Engineer: Which surface of the target, a transglycosylase from Bacillales, does this minibinder cover?

Target: MINLVCNEGCGQEFILISYGTEIVKDDVERVGFSCPHCGKVYTAYYQNSVTKQLQEELAALQRKLRRGISAKQADSLDKRIRKTKRKLAAAMDDLRKEVEAG

Starting binder: SAYERIIRRKLSKAKTDDDLKEVILDQMEDSDAGKMLYSIDSSLRKQVKKFFLEQFSDVIEEAKKLNKKTGKYKVSDKQLDKFFEIKKKYIKEN

Here is the predicted structure of the unmutated complex.
């Protein structure tokens, strides 16, 4: 749960409880929510099969890192986490550009 | 733990307060709310960053204070434990 301010709408504080998803086309989804006071709609991000797979990989790597492994294994995981984060960011940015161009 | 050592190393490599904040924010990217750090809406990204930085304000302020004294961002064991306790609130453990 996160406290947000409806800066593009009514200006009131609200608590983000859940995200809505909407299929845009093919495997592309828009993830968003609305202000409960005024209904202003916010798009948080877009996702598809590629970004979801990268998010799942990242989550698995981070769970391993948190569960107490050797220092050598942790250094290796940290490097892989950084590479996966870069791939995810690039994939999300590419997807955003594709959706917004269409 | 090895995870704690990696966090301390990343803190010590930070050169500015903004670098410090990014080290902290990077640790939240695997939470449900952390996905919003990739948000296309700049106002939303800024709010989510502010929210997390406020949650970790004690840890950040200690790191900044010790940097002024020693030239490196550092945190005590107590503040690092607090960091992990706060982080648990936002990490999904399904």
């Amino acid at each position: 749960m996160i406290n947000l301010v409806c800066n593009e709408g009514c200006g009131q504080e609200f608590i983000l409880i859940s995200y809505g998803t909407e299929i845009v086309k093919d495997d592309v989804e828009r993830v968003g929510f609305s202000c409960p006071h005024c209904g202003k709609v916010y798009t948080a991000y877009y996702q598809n099969s590629v970004t979801k797979q990268l998010q799942e990989e990242l989550a698995a790597l981070q769970r391993k890192l948190r569960r107490g492994i050797s220092a050598k294994q942790a250094d290796s995981l940290d490097k892989r986490i950084r590479k996966t984060k870069r791939k995810l960011a690039a994939a999300m940015d590419d997807l955003r550009k594709e959706v917004e161009a269409g | 733990s090895a995870y704690e050592r990696i966090i301390r190393r990343k803190l010590s490599k930070a050169k500015t307060d903004d670098d410090l904040k990014e080290v902290i924010l990077d640790q939240m990217e695997d939470s449900d709310a952390g996905k919003m750090l990739y948000s296309i809406d700049s106002s939303l990204r800024k709010q989510v960053k502010k929210f997390f930085l406020e949650q970790f304000s004690d840890v950040i302020e200690e790191a900044k204070k010790l940097n002024k004294k020693t030239g490196k961002y550092k945190v005590s064991d107590k503040q690092l434990d607090k960091f992990f306790e706060i982080k648990k609130k936002y990490i999904k453990e399904n």

Analyst: It covers a largely hydrophobic patch of strands, including Leu4, Phe33 and Tyr45, and a charged helical stretch bearing Arg66, Asp75, Asp78 and Lys85. Every structure and binding outcome we discuss is computed, not measured. Each candidate is compared with the parent, the best design so far.

Engineer: Would changing the binder's glutamate 29 to lysine hurt how it sticks?

Analyst: No, it's actually predicted to help. Glu29, in helix 2, forms a salt bridge with target Lys85, while the lysine has no lasting contact. Elsewhere, binder Arg9 gains a bridge to target Asp78, Lys35 meets target Gln55, and Asp30 trades target Arg66 for a hydrogen bond to Gln62. The benefit may come from that rearrangement. This becomes the parent.

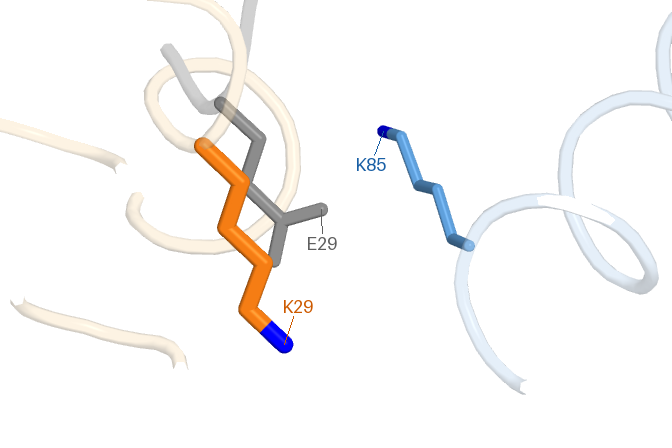
Glutamate 29 to lysine near target Lys85, with the old side chain gray, the new one orange and target residues blue. These views use one predicted model apiece and draw its polar contacts as dashes; a bond that most other predictions lack is treated as absent in the text.

Engineer: Assess isoleucine 6 to lysine together with isoleucine 40 to arginine.

Analyst: Likely to lose affinity. In helix 1, Lys6 gains a salt bridge to target Asp78 but gives up Ala74. Arg40, in a loop, leaves target Asp93 and lies against Arg96. Repulsion there is plausible, though either change could be responsible.

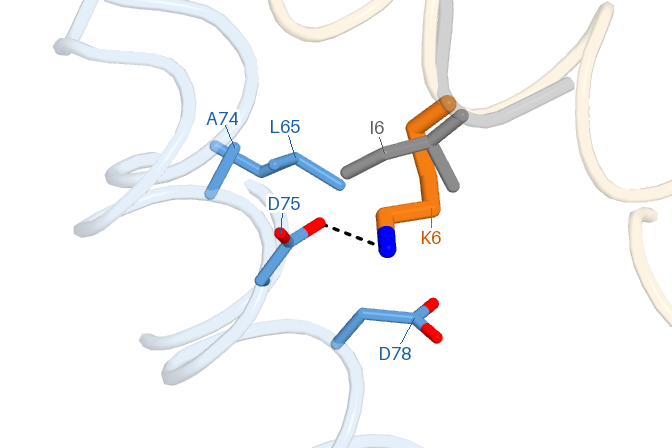
Isoleucine 6 to lysine, with target Leu65, Ala74, Asp75 and Asp78.

Engineer: Does isoleucine 6 to valine improve binding?

Analyst: No, it's predicted to be roughly neutral. Valine rests against the same target residues, Ala74 and Asp78, so a smaller branched hydrophobe seems sufficient. The parent keeps isoleucine.

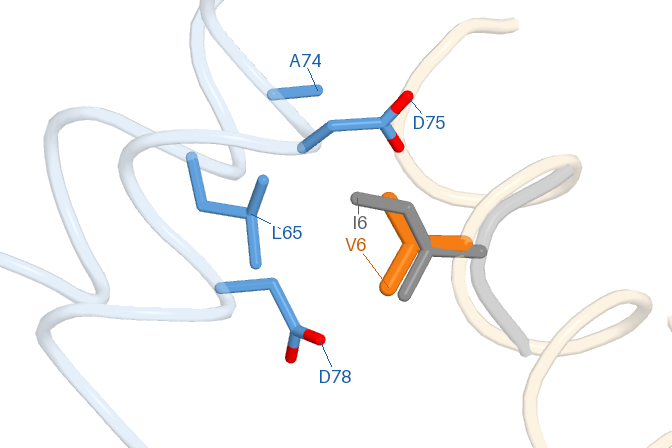
Isoleucine 6 to valine, with target Leu65, Ala74, Asp75 and Asp78.

Engineer: Should I worry about arginine 9 to tyrosine plus aspartate 30 to isoleucine?

Analyst: Yes, binding is predicted to worsen. Tyrosine loses the salt bridges from helix 1 to target Asp75 and Asp78. In the loop after helix 2, Ile30 touches target Gln62 but cannot hydrogen-bond through its side chain as aspartate does. Both losses could matter.

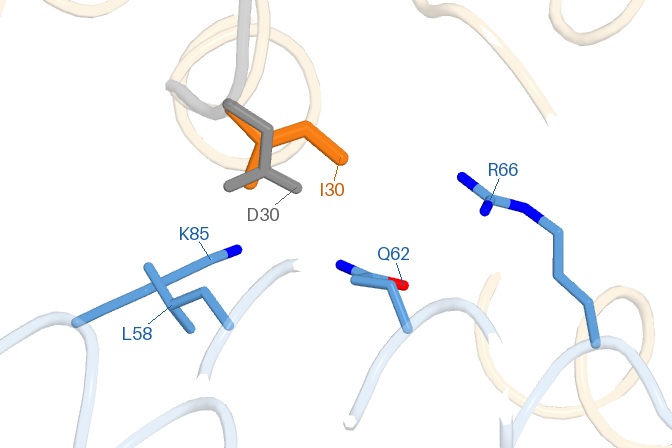
Aspartate 30 to isoleucine, with target Leu58, Gln62, Arg66 and Lys85.

Engineer: Classify tyrosine 3 to leucine with glutamine 47 to arginine: enhancing, neutral or detrimental?

Analyst: Strongly detrimental, by prediction. In the parent, Tyr3 in helix 1 lies against target Leu65 and Arg66, while Gln47 in helix 4 touches Leu4 and Val5 and hydrogen-bonds to the Val5 backbone. The candidate has no reliable modelled arrangement, so I can't describe new contacts or divide the blame.

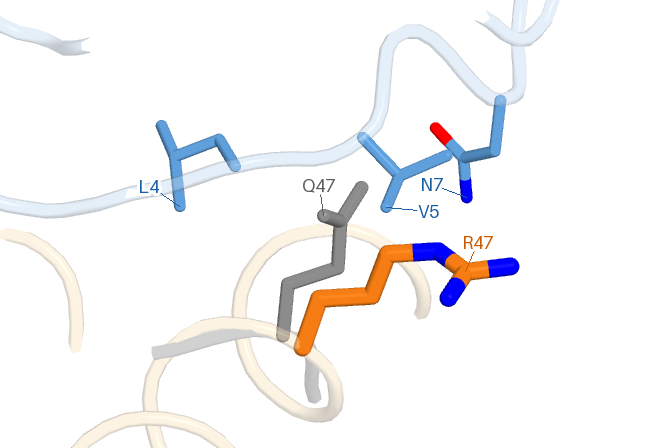
Glutamine 47 to arginine, with target Leu4, Val5 and Asn7.

Engineer: What happens to affinity with aspartate 26 to alanine?

Analyst: Predicted affinity falls. Asp26, in helix 2, holds target Lys85 through a salt bridge and a backbone hydrogen bond, whereas alanine only grazes it. Binder Asp30 picks up a bridge to that lysine, apparently without making up the loss.

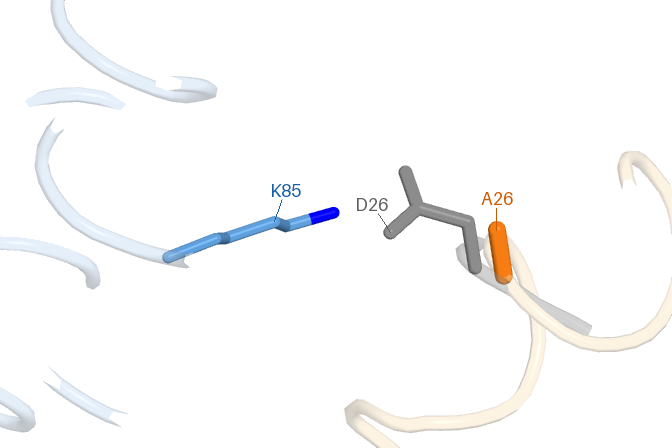
Aspartate 26 to alanine, with target Lys85.

Engineer: Would aspartate 30 to tyrosine hurt?

Analyst: Yes, it's predicted to hurt. The ring spreads across target Leu58, Gln62 and Lys85, but the hydrogen bond to Gln62 goes, as does binder Arg9's bridge to target Asp78. Added bulk seems a poor substitute for a small polar acid here.

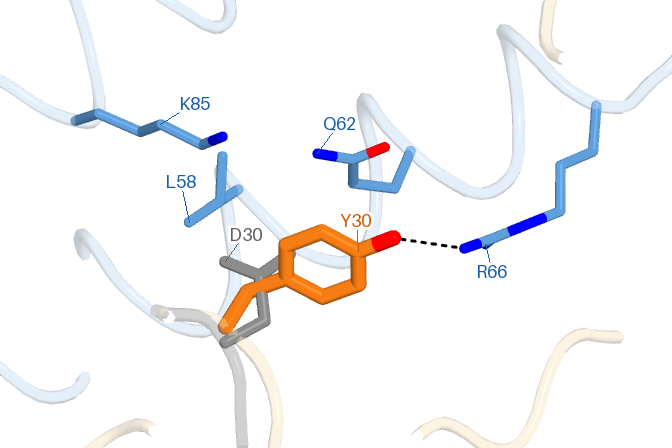
Aspartate 30 to tyrosine, with target Leu58, Gln62, Arg66 and Lys85.

Engineer: Is lysine 35 to alanine with glutamate 93 to aspartate likely to gain or lose affinity?

Analyst: Likely to lose it. In helix 3, Ala35 still touches target Tyr45 but loses lysine's packing and hydrogen bond with Gln55. Near the binder's end, Asp93 scarcely reaches target Arg66, which glutamate lies against. Either shortening could be costly.

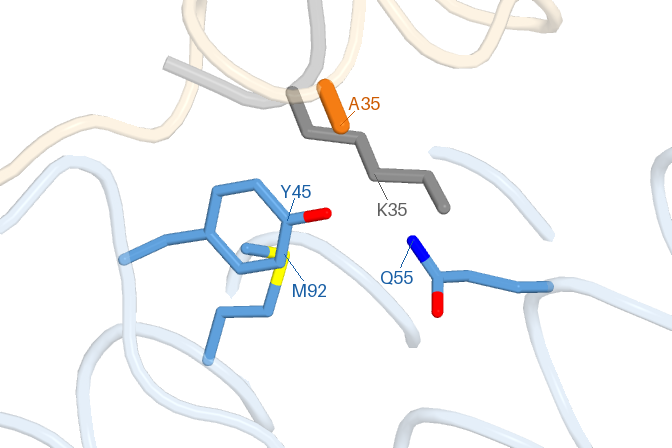
Lysine 35 to alanine, with target Tyr45, Gln55 and Met92.

Engineer: Does glutamine 27 to threonine with aspartate 30 to tyrosine improve binding?

Analyst: No, predicted binding is far worse. Thr27, in helix 2, loses glutamine's faint contact with target Lys85. Tyr30 touches Gln62 and hydrogen-bonds to Lys85 instead. Tyrosine alone costs less, so threonine seems to add harm in this pairing, though the contacts don't explain how much.

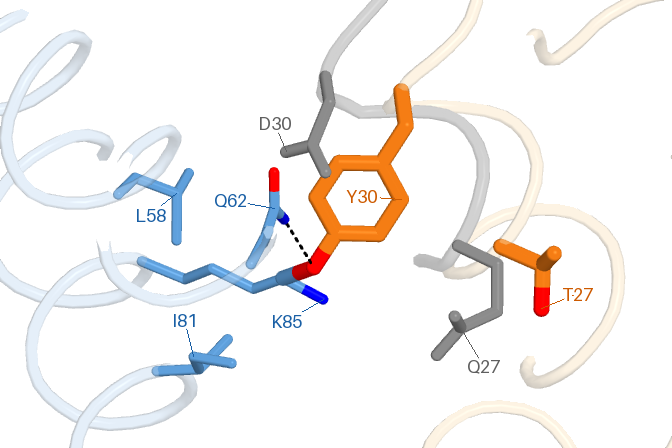
Glutamine 27 to threonine and aspartate 30 to tyrosine, with target Leu58, Gln62, Ile81 and Lys85.

Engineer: Might glutamine 27 to glutamate plus isoleucine 40 to proline wreck binding?

Analyst: No, the pair is predicted to enhance it. Glu27 turns a glancing contact into a salt bridge with target Lys85. Pro40 leaves target Asp93 to nestle against Thr43, Tyr46 and Arg96, and its ring may steady the loop. Neither change is isolated, and both pass into the new parent.

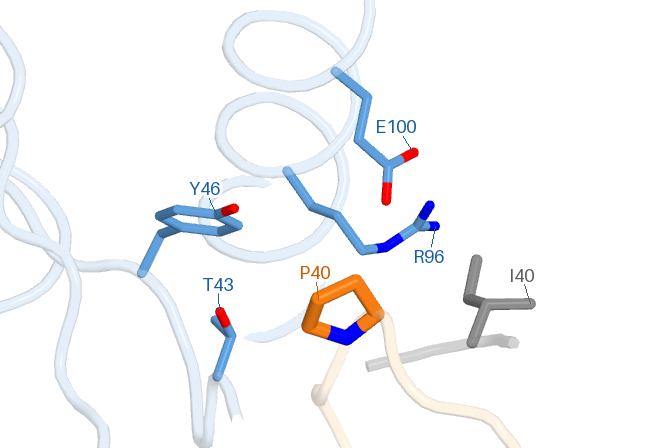
Isoleucine 40 to proline, with the old binder laid onto the new pose and target Thr43, Tyr46, Arg96 and Glu100.

Engineer: How would you classify lysine 35 to glutamine?

Analyst: Detrimental, in the prediction. Glutamine keeps target Tyr45 and adds a hydrogen bond to Gln55, so its own contacts don't explain the drop. Lysine's length or charge may matter, as may the lost packing of binder Ile6 on target Leu65 and Leu44 on target Leu4.

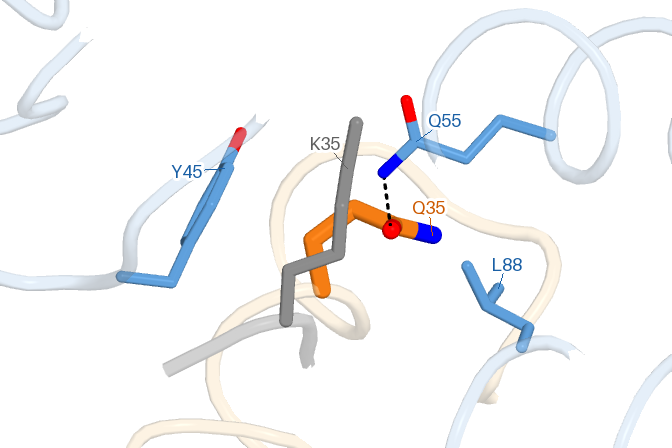
Lysine 35 to glutamine, with target Tyr45, Gln55 and Leu88.

Engineer: What does glutamine 47 to isoleucine do to affinity?

Analyst: Computed affinity falls. Isoleucine keeps target Leu4 but loses Val5, having no amide to bond with that strand's backbone. Nearby, binder Ser43 loses its hydrogen bond to target Asn7. This strand edge appears to need a polar partner.

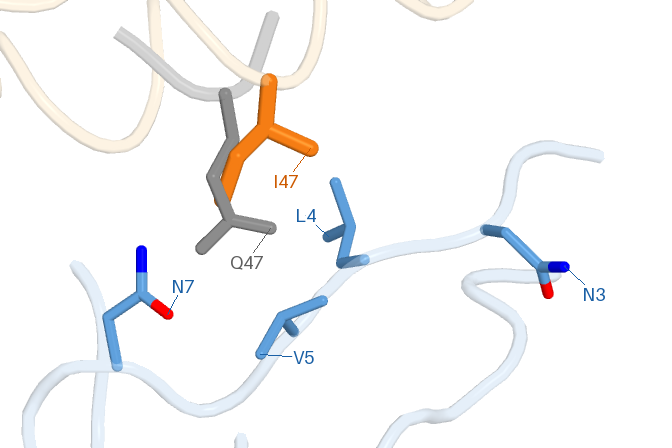
Glutamine 47 to isoleucine, with target Asn3, Leu4, Val5 and Asn7.

Engineer: Would tyrosine 90 to phenylalanine weaken binding?

Analyst: No, likely no real effect. Either ring, in helix 5, just brushes target Met1, so the hydroxyl seems dispensable. The parent stays.

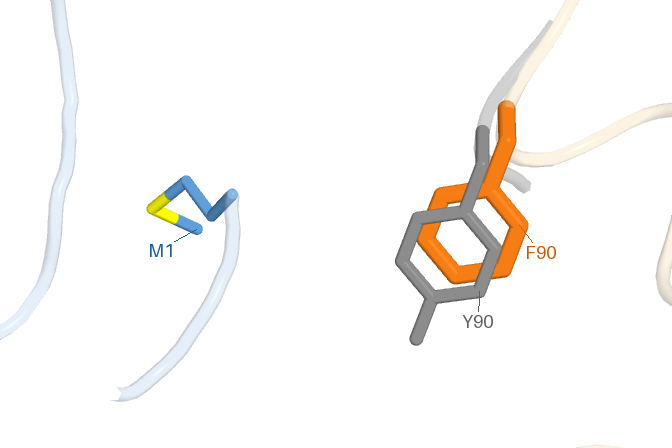
Tyrosine 90 to phenylalanine, with target Met1.

Engineer: Assess arginine 8 to lysine alongside lysine 35 to alanine.

Analyst: Likely to lose affinity. Neither residue at position 8, in helix 1, keeps hold of the target, and Ala35 still meets target Tyr45. Given the glutamine result, I suspect the loss of Lys35, but these contacts don't establish that.

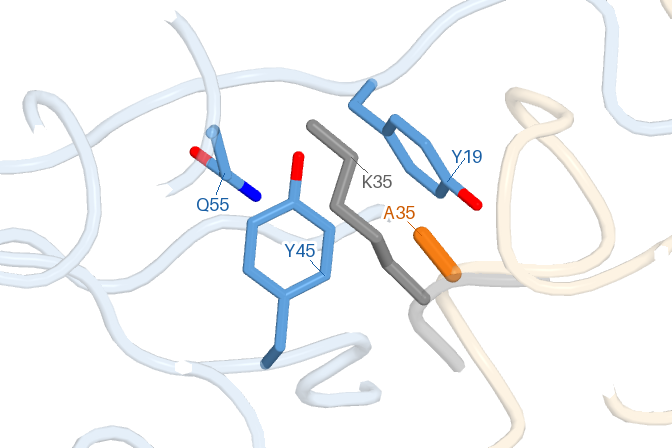
Lysine 35 to alanine, with target Tyr19, Tyr45 and Gln55.

Engineer: Does aspartate 30 to glycine with lysine 35 to alanine improve binding?

Analyst: No, it's predicted to make it worse. Asp30 rests on target Leu58 in this parent, whereas glycine only skims Leu58 and Gln55 and may loosen the loop. Ala35 again retains target Tyr45. The two effects can't be separated.

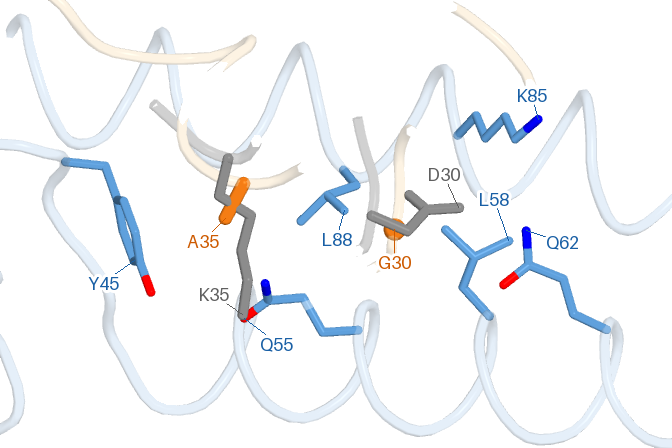
Aspartate 30 to glycine and lysine 35 to alanine, with target Tyr45, Gln55, Leu58, Gln62, Lys85 and Leu88.

Engineer: Should asparagine 94 to glutamine worry me?

Analyst: No, it seems to leave predicted binding alone. The longer side chain reaches target Arg63, where asparagine has no settled partner, but a contact at the chain's tip probably adds little. It isn't kept.

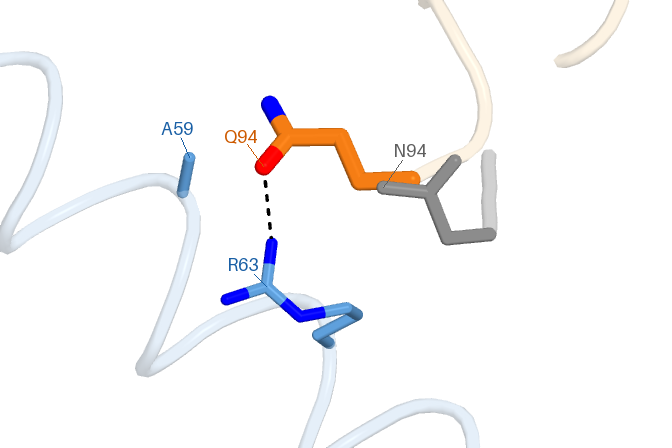
Asparagine 94 to glutamine, with target Ala59 and Arg63.

Engineer: Is lysine 10 to arginine enhancing, neutral or detrimental?

Analyst: Neutral, as modelled. Arginine loses the salt bridge from this helix 1 position to target Asp78, and both residues sit near the like charge of target Lys85. Either that bridge matters little or binder Asp30's new bridge to Lys85 compensates. Lysine stays.

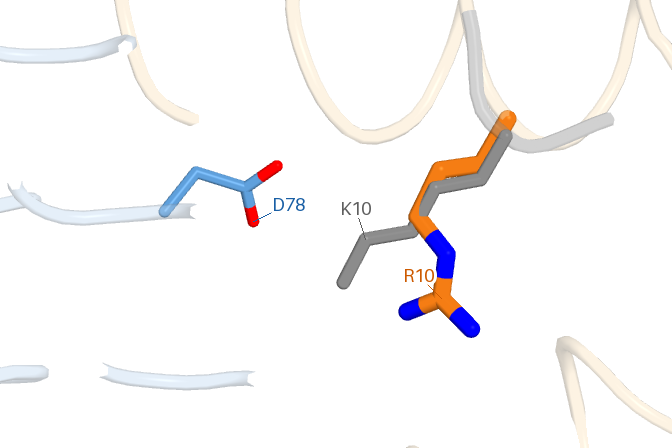
Lysine 10 to arginine, with target Asp78.

Engineer: What happens to affinity with tyrosine 38 to aspartate?

Analyst: Predicted affinity holds steady. Tyr38, in helix 3, lies on target Ala89 and Met92, while aspartate makes no persistent contact. That packing appears expendable, but the parent is unchanged.

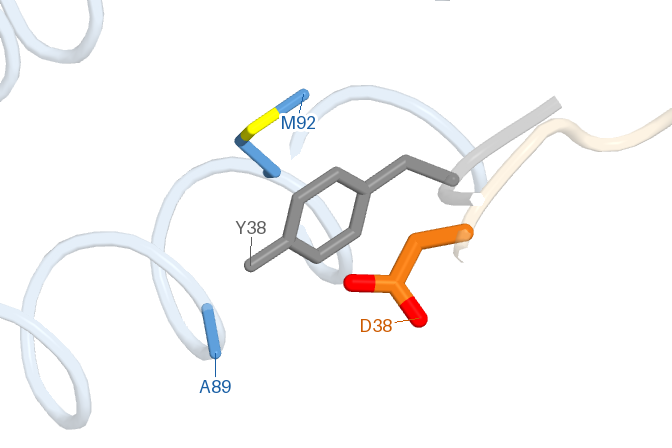
Tyrosine 38 to aspartate, with target Ala89 and Met92.

Engineer: Which design comes out best overall?

Analyst: The one carrying glutamate 29 to lysine, glutamine 27 to glutamate and isoleucine 40 to proline. It is predicted to bind far better than the start, with a confidently modelled interface.

Final binder: SAYERIIRRKLSKAKTDDDLKEVILDEMKDSDAGKMLYSPDSSLRKQVKKFFLEQFSDVIEEAKKLNKKTGKYKVSDKQLDKFFEIKKKYIKEN

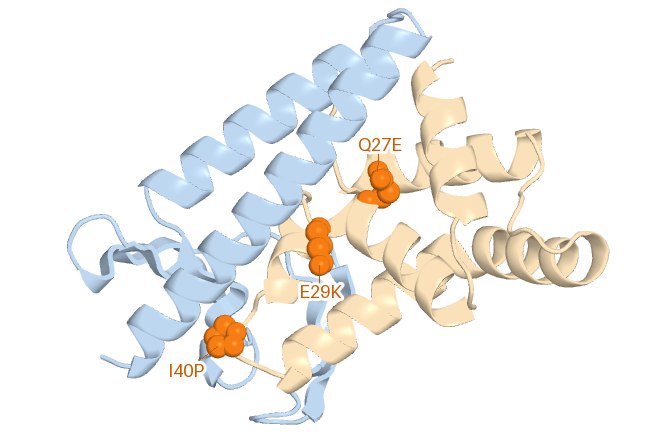
The final complex, with the target pale blue, the binder pale orange and side chains that differ from the start as orange spheres.

Engineer: So what does this target want from a binder?

Analyst: The predictions favor acids at binder positions 26 and 27 facing target Lys85, yet lysine over glutamate at 29. They favor aspartate at 30, lysine at 35 against target Tyr45, and an amide at 47 for the Val5 backbone. Proline at 40 has support only together with Glu27.

On helix 1, the favored design has a branched hydrophobe at 6, Tyr3 against target Leu65 and Arg66, and Arg5 and Arg9 pairing with target Asp75. Binder Met36, Leu44 and Phe51 cover the hydrophobic strands, although no candidate varies them. Positions 10, 38, 90 and 94 tolerate the changes tried.

The predictions argue against removing the acid at 26 or 30, shortening Lys35 or making 47 hydrophobic. Less certainly, they discourage a positive charge at 40 beside target Arg96.